Recognition of a sheet and helix surface on RusA by a nanobody

An exposed protein surface that mixes charged and nonpolar groups poses a double problem. A binder must cover the hydrocarbon while compensating each polar group for the water it loses. The target here is the endodeoxyribonuclease RusA from Micrococcales, and the site spans several strands, their adjoining loops and a helix.

The target sequence is: MKVDFLIPQAMILTSNQRLNPHVKAKKTKALRQLAESESRGLRGPTPCRVIAWLGFQDRRRRDAPNWWPTIKALIDGMVDAGVWEDDNSTIIQGPDHRILDYRCQKGHVYVSIEIGPPEPARSSFLEHAKS

The starting nanobody is: QVQLVESGGGLVQAGGSLRLSCTASGYSFPINIMAWYRQAPGKERELVAAIGLRGSPEYADSVKGRFTISRDNTKNTVSLQMDSLKPEDTAVYYCNALDGEEEGYKVDQFWGQGTQVTVSS

Computed backbone of the complex, before any changes:
């Protein structure tokens, strides 16, 4: 299951930014509302694994976890929509931040939130084989 | 194999309205993101509006409150209602469709041929 967003650069939050708290709160709210609206009626598996795929306008080296404030706001919006009861680590593995093989148009970031089954442990394999 | 077919461009006076439409053919289920871009002579192509699968819109600041994007998922059609048009809205408008693989790192992208919008003062 995937939920995709094309986000204007002006709405992007990164951990490296120094923003006025009011501006940061406004962007956070906007991202959260976007994700809530786009996730309406979706229900993710619990537990699950989440991968946040990021597509940038070029292929310069980037530290993908720097975009986690944007991803967090989107996930919070998905929680608001009822995709999950909560975003805690007992329900959601991740999010892992990864780079898409895609070049976005200038001035935007493409974000794809992939939701899949949790990564199995060795004991999980044995339990599955007994059922 | 996806083709985007655009319609609705033309010449209009400032303050007037146009409605652009774009239909994706060769695709049997709703496309994740549909969008309108525009390119004026001597400028880079810019996003005008995008709409997600669930109908969530995003707009460029320059068109907020004047333009409305909408979609019909049963036909894979995206429309752009453009009201209160200004001469600076003059451009070629392009339909764009983005769809990601269910699992993976690839995104399929498709472009229309473009339709001219000209706003006279």
């Amino acid at each position: 299951m995937k939920v995709d967003f094309l986000i204007p650069q002006a709405m992007i939050l990164t951990s490296n930014q120094r923003l006025n708290p009011h501006v940061k709160a406004k962007k956070t709210k906007a991202l959260r509302q976007l994700a809530e609206s786009e996730s309406r009626g979706l229900r993710g598996p619990t537990p699950c694994r989440v991968i946040a795929w990021l597509g940038f306008q070029d292929r310069r080296r980037r530290d993908a976890p720097n975009w986690w404030p944007t991803i967090k706001a989107l996930i919070d919006g998905m929680v608001d929509a009822g995709v999950w009861e909560d975003d805690n680590s007992t329900i959601i593995q991740g999010p892992d931040h990864r780079i898409l093989d895609y070049r976005c148009q200038k001035g935007h970031v493409y974000v794809s939130i992939e939701i899949g089954p949790p990564e199995p442990a060795r004991s999980s394999f044995l339990e599955h084989a007994k059922s | 194999q996806v083709q985007l077919v655009e319609s609705g461009g033309g010449l209009v006076q400032a303050g007037g309205s146009l409605r652009l439409s774009c239909t994706a053919s060769g695709y049997s289920f709703p496309i994740n993101i549909m969008a309108w871009y525009r390119q004026a002579p001597g400028k880079e192509r810019e996003l005008v509006a995008a709409i997600g699968l669930r109908g969530s819109p995003e707009y460029a600041d320059s068109v907020k409150g004047r333009f409305t994007i909408s979609r019909d998922n049963t036909k894979n059609t995206v429309s752009l209602q453009m009201d209160s048009l200004k001469p600076e809205d003059t451009a070629v408008y392009y339909c764009n469709a983005l769809d990601g693989e269910e699992e993976g790192y690839k995104v399929d992208q498709f472009w229309g041929q473009g339709t001219q919008v000209t706003v006279s003062s």

All structures, and all judgments of whether a mutation strengthens, weakens or preserves binding, are computed rather than measured. Residues are numbered sequentially along each chain, not by an antibody scheme. Each round mutates the parent sequence, meaning the best nanobody so far.

Round 1 makes N32R in CDR1, where the asparagine lies against target D4 and hydrogen-bonds to it. Computed against the parent sequence, the outcome is positive for binding, and R32 is kept. The arginine forms a salt bridge with D4 and also touches target K2. In this sequence context, the ion pair and wider contact plausibly outweigh the nearby positive charge of K2.

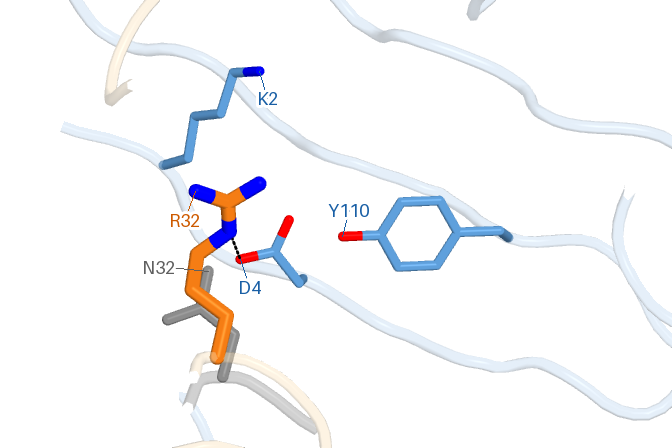
N32R beside target K2, D4 and Y110, with the old side chain gray, the new one orange and target residues blue. In every panel, a dashed line is a polar contact in that particular model; the text goes by what most predictions agree on, which may be fewer bonds.

Round 2 combines R32K with R54D and S56G in CDR2. R32 pairs with target D4, R54 rests on target E38 and L42, and S56 hydrogen-bonds to target S37 and E38. The predicted effect is strongly unfavorable for binding, and the set is dropped. No reliable pose emerges. An aspartate near E38 and the loss of the serine hydroxyl are both plausible liabilities, but neither is tested alone.

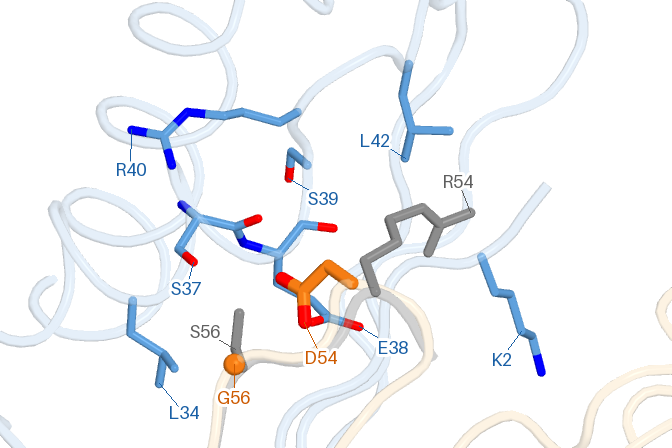
R54D and S56G laid onto the parent pose, near target S37, E38 and L42.

Round 3 makes E58Q in CDR2 and E101R in CDR3. E58 touches target L34, while the backbone of E101 hydrogen-bonds to target K2. The modelled consequence for complex formation is a gain, and both mutations are carried forward. Q58 hydrogen-bonds to the backbone of target L6, whereas R101 only grazes K2. The new bond or the removal of two negative charges may be responsible.

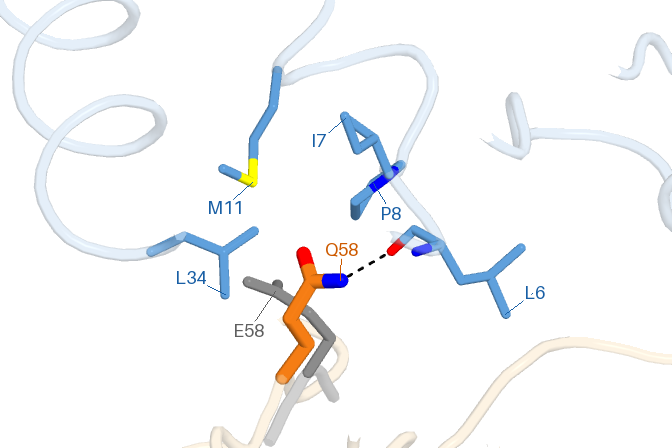
E58Q near target L6, P8 and L34.

Round 4 makes L53N in CDR2 and R101K in CDR3. L53 bonds through its backbone to target E38, and R101 has marginal contact with target K2. Relative to the parent sequence, the computed result is negative for binding, so neither is kept. Both new residues repeat the old contacts, although binder G104 loses a backbone hydrogen bond to target E114. The contacts at the mutated positions do not explain the decline.

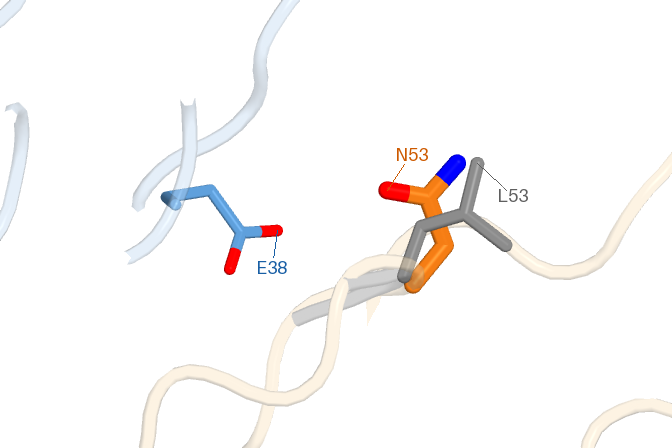
L53N beside target E38.

Round 5 changes all three CDRs with I33L, R54I and Y105G. I33 sits against target D4, F5, L6 and Y110, R54 against target E38 and L42, and Y105 against target W53 and D101. The expected effect on binding is highly unfavorable, and the parent stands. L33 no longer reaches D4 or F5, and I54 loses L42 and the backbone bond to E38. G105 retains only a backbone bond to D101. Thinner packing in three places probably adds up, in unknown shares.

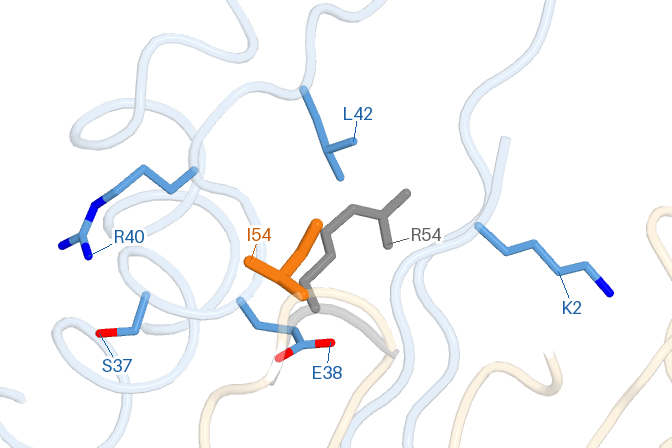
R54I near target S37, E38 and L42.

Round 6 makes V107P in CDR3, where the valine lies among target L100, Y102 and Y110. The prediction for complex formation is a loss, and valine stays. Proline touches the same three residues, but binder G104 loses its bond to target E114 and binder Y105 its packing against target D101. The constrained backbone may displace the preceding stretch of loop.

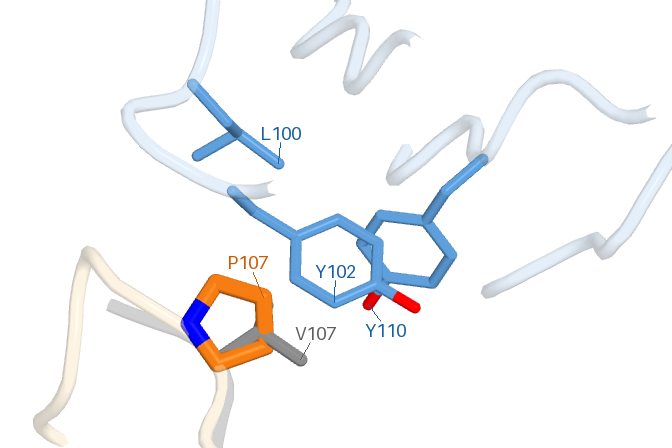
V107P among target L100, Y102 and Y110.

Round 7 pairs R54Y with G100H in CDR3. R54 contacts target E38 and L42, while G100 has no persistent partner. The computed outcome is essentially flat for binding, and the parent sequence is retained. Y54 reproduces the arginine's contacts. H100 hydrogen-bonds to target K2 and meets target W53, L100 and Y110, but binder G104 gives up its bonds to target K2 and E114. The gains and losses may cancel.

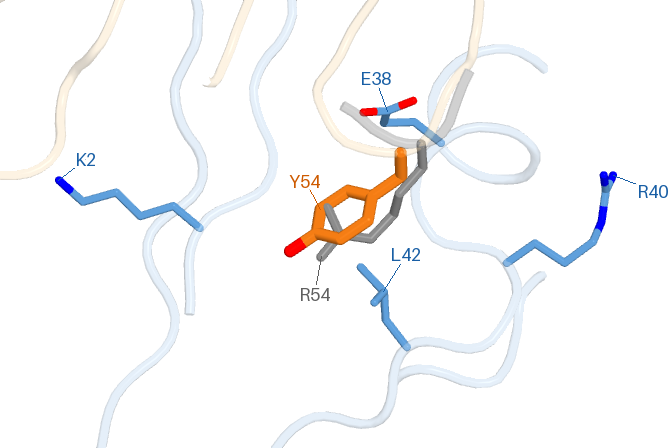
R54Y near target E38, R40 and L42.

Round 8 replaces two glycines through G52V in CDR2 and G104N in CDR3. G52 just brushes target E38, and the G104 backbone bonds to target K2 and E114. The predicted effect is severely unfavorable for binding, and both are discarded. The variant cannot be placed on the target with confidence. One or both positions may lack room for these side chains, or need a backbone shape that they resist.

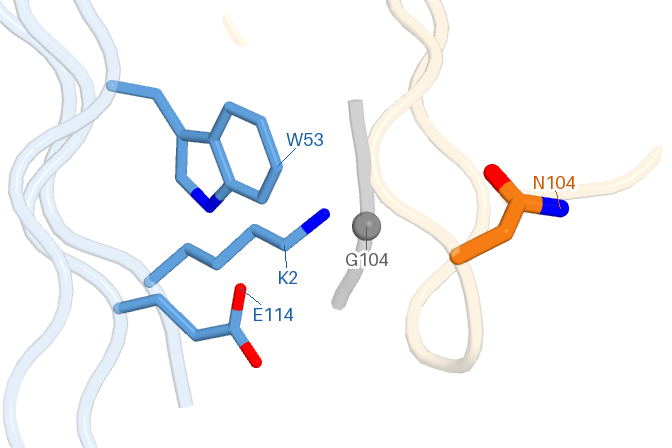
G104N near target K2, W53 and E114.

Round 9 makes R54P, R101T and Y105Q. R54 bonds through its backbone to target E38, R101 skims target K2, and Y105 covers target W53 and D101. For complex formation the modelled result is a large loss, leaving the parent unchanged. With no dependable pose, the cause is conjectural. Proline removes a backbone NH beside E38, and glutamine removes a ring from W53.

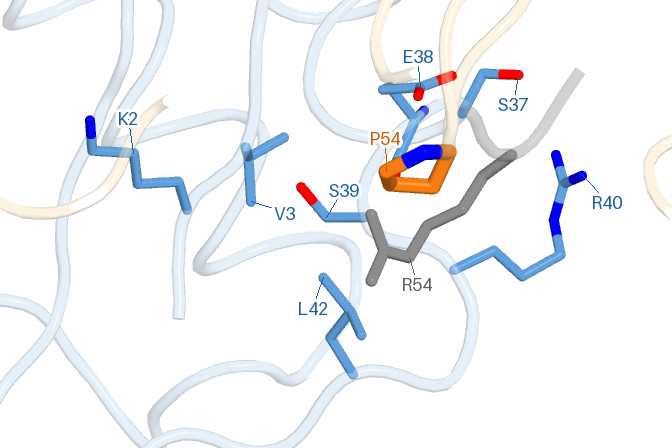
R54P laid onto the parent pose, near target S37, E38 and L42.

Round 10 makes R54Y and G100H together with E102Y in CDR3. R54 rests on target E38 and L42, G100 has no regular contact, and E102 scarcely reaches target M1, K2 and E114. Compared with the parent sequence, the computed outcome is positive for binding, and all three are adopted. Binder Y102 lies against M1, K2 and E114 and hydrogen-bonds to the M1 backbone. Y54 preserves the arginine's contacts, while H100 bonds to target K2 and S112 and contacts target W53, L100 and Y110. Only E102Y distinguishes this variant from that of round 7, so it supplies the advantage in this combination, probably by covering surface that glutamate leaves open.

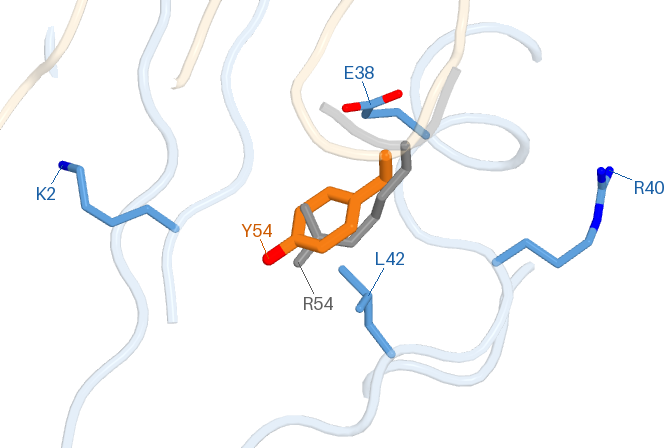
R54Y with target K2, E38, R40 and L42.

Round 11 makes Y105P. The tyrosine now rests on target W53 and R98 and shares a backbone hydrogen bond with target D101. The expected effect is about neutral for binding, and tyrosine stays. Proline keeps that bond and touches target W53, L100 and D101, so its ring may replace enough of the lost packing. Elsewhere, binder H100 gains backbone bonds while binder R32 loses its salt bridge.

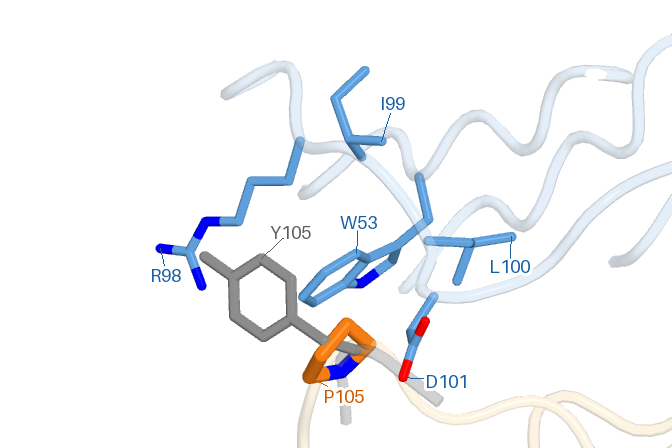
Y105P near target W53, R98, L100 and D101.

Round 12 makes R32G, removing the side chain that pairs with target D4 and bonds to the backbone of target K2. The prediction for complex formation is no clear difference, and R32 remains. Glycine hardly reaches D4, while binder L98 gains contact with target Y110. Despite round 1, the salt bridge appears dispensable here, perhaps because the remodelled CDR3 now holds the same strand.

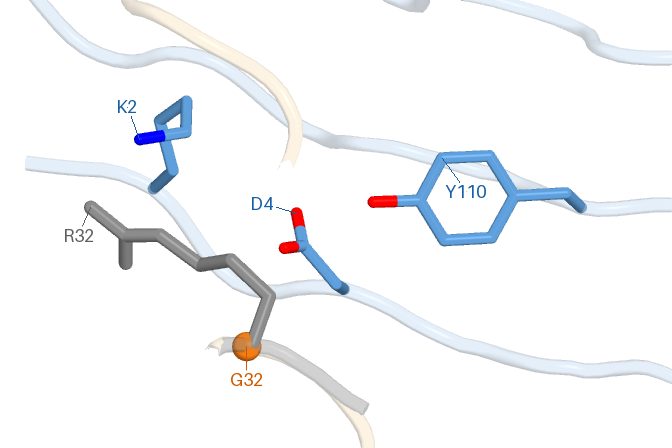
R32G beside target K2, D4 and Y110.

Round 13 combines G52A in CDR2 with D108Y and Q109E in CDR3. G52 lightly touches target E38, D108 has no lasting target contact, and Q109 lies against target Y102 and hydrogen-bonds to it. The computed comparison with the parent sequence is positive for binding, and all three are kept. A52 settles against E38, E109 maintains the glutamine's contacts, and Y108 still has no steady partner. The added methyl or a stronger hydrogen bond from the carboxylate could contribute, but no mutation can be credited alone.

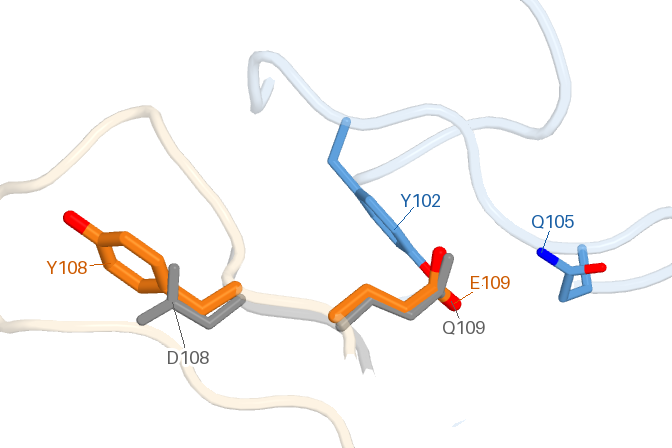
Q109E and D108Y with target Y102 and Q105.

Round 14 makes Y105P in the new parent, where the tyrosine still contacts target W53 and R98 and bonds to target D101. The predicted effect is unfavorable for binding, and the mutation is rejected. Proline makes the same contacts as in round 11, so these do not explain the different outcome. Binder Y102 now loses its packing on target M1 as well as its hydrogen bond, which may signal a shifted loop.

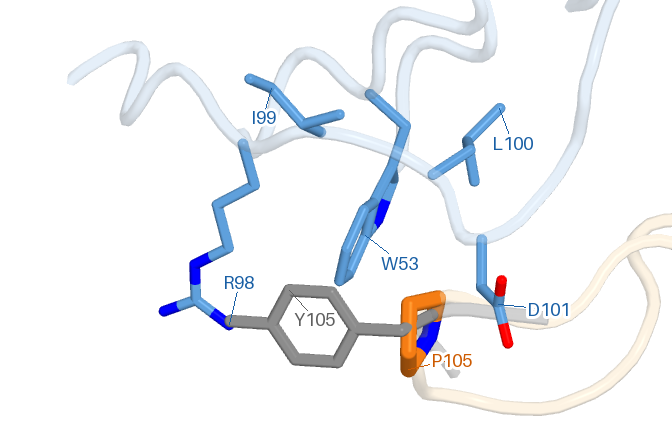
Y105P with target W53, R98, L100 and D101.

Round 15 makes L53K, at a residue that engages target E38 through its backbone. The modelled consequence for complex formation is no appreciable difference, and leucine stays. Lysine preserves the backbone bond, and its charge finds no partner, which probably explains why so little changes.

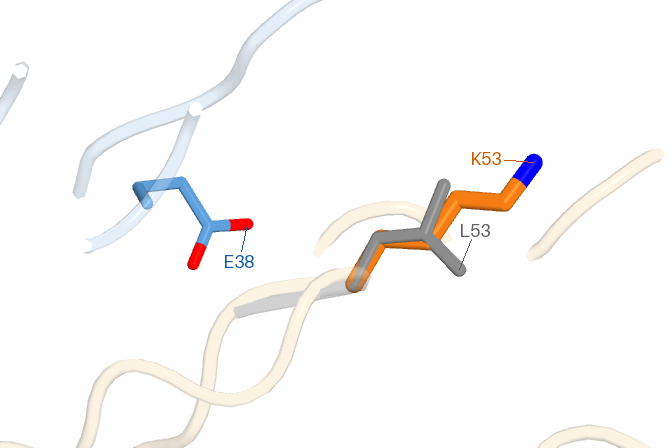
L53K beside target E38.

The best design is that of round 13, which carries N32R, G52A, R54Y, E58Q, G100H, E101R, E102Y, D108Y and Q109E. It is predicted to bind far better than the starting nanobody, with a confidently modelled interface.

Its sequence is: QVQLVESGGGLVQAGGSLRLSCTASGYSFPIRIMAWYRQAPGKERELVAAIALYGSPQYADSVKGRFTISRDNTKNTVSLQMDSLKPEDTAVYYCNALDHRYEGYKVYEFWGQGTQVTVSS

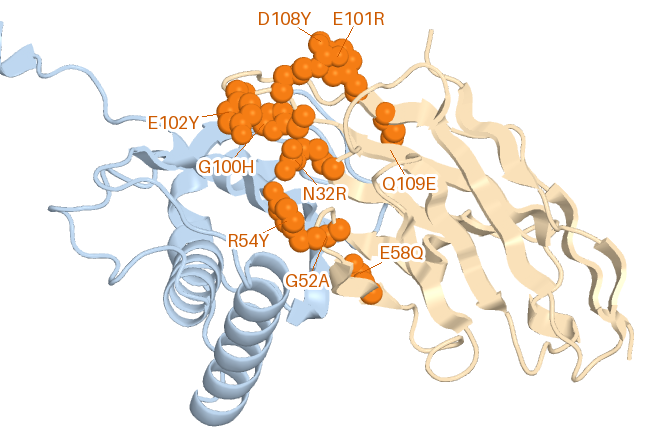
The final complex, with the target pale blue, the binder pale orange and side chains that differ from the start as orange spheres.

The predictions favor a binder that covers the target's W53, L100, Y102 and Y110 with rings and aliphatic groups, here binder H100, Y105 and V107, while binder I33 spans target D4 to L6. Tyrosine at binder 102, alongside H100 and Y54, extends the interface over target M1, K2 and E114. Arginine at binder 32 helps early but later appears replaceable.

Around target E38, the favored CDR2 offers backbone hydrogen bonds from positions 53 to 56, with a small residue at 52, arginine or tyrosine at 54 to reach target L42, and serine at 56. Position 53 accepts leucine or lysine. Glutamine or glutamate at binder 109 supplies a hydrogen bond to target Y102, and the unmutated framework residues Y37, E44, R45 and W111 meet target Q105 and K106.

The predictions argue against proline at binder 107 and show no benefit from it at 105. They also disfavor combinations that put aspartate, isoleucine or proline at 54, strip the ring from 105, or pair valine at 52 with asparagine at 104, although the individual costs of those mutations remain unresolved.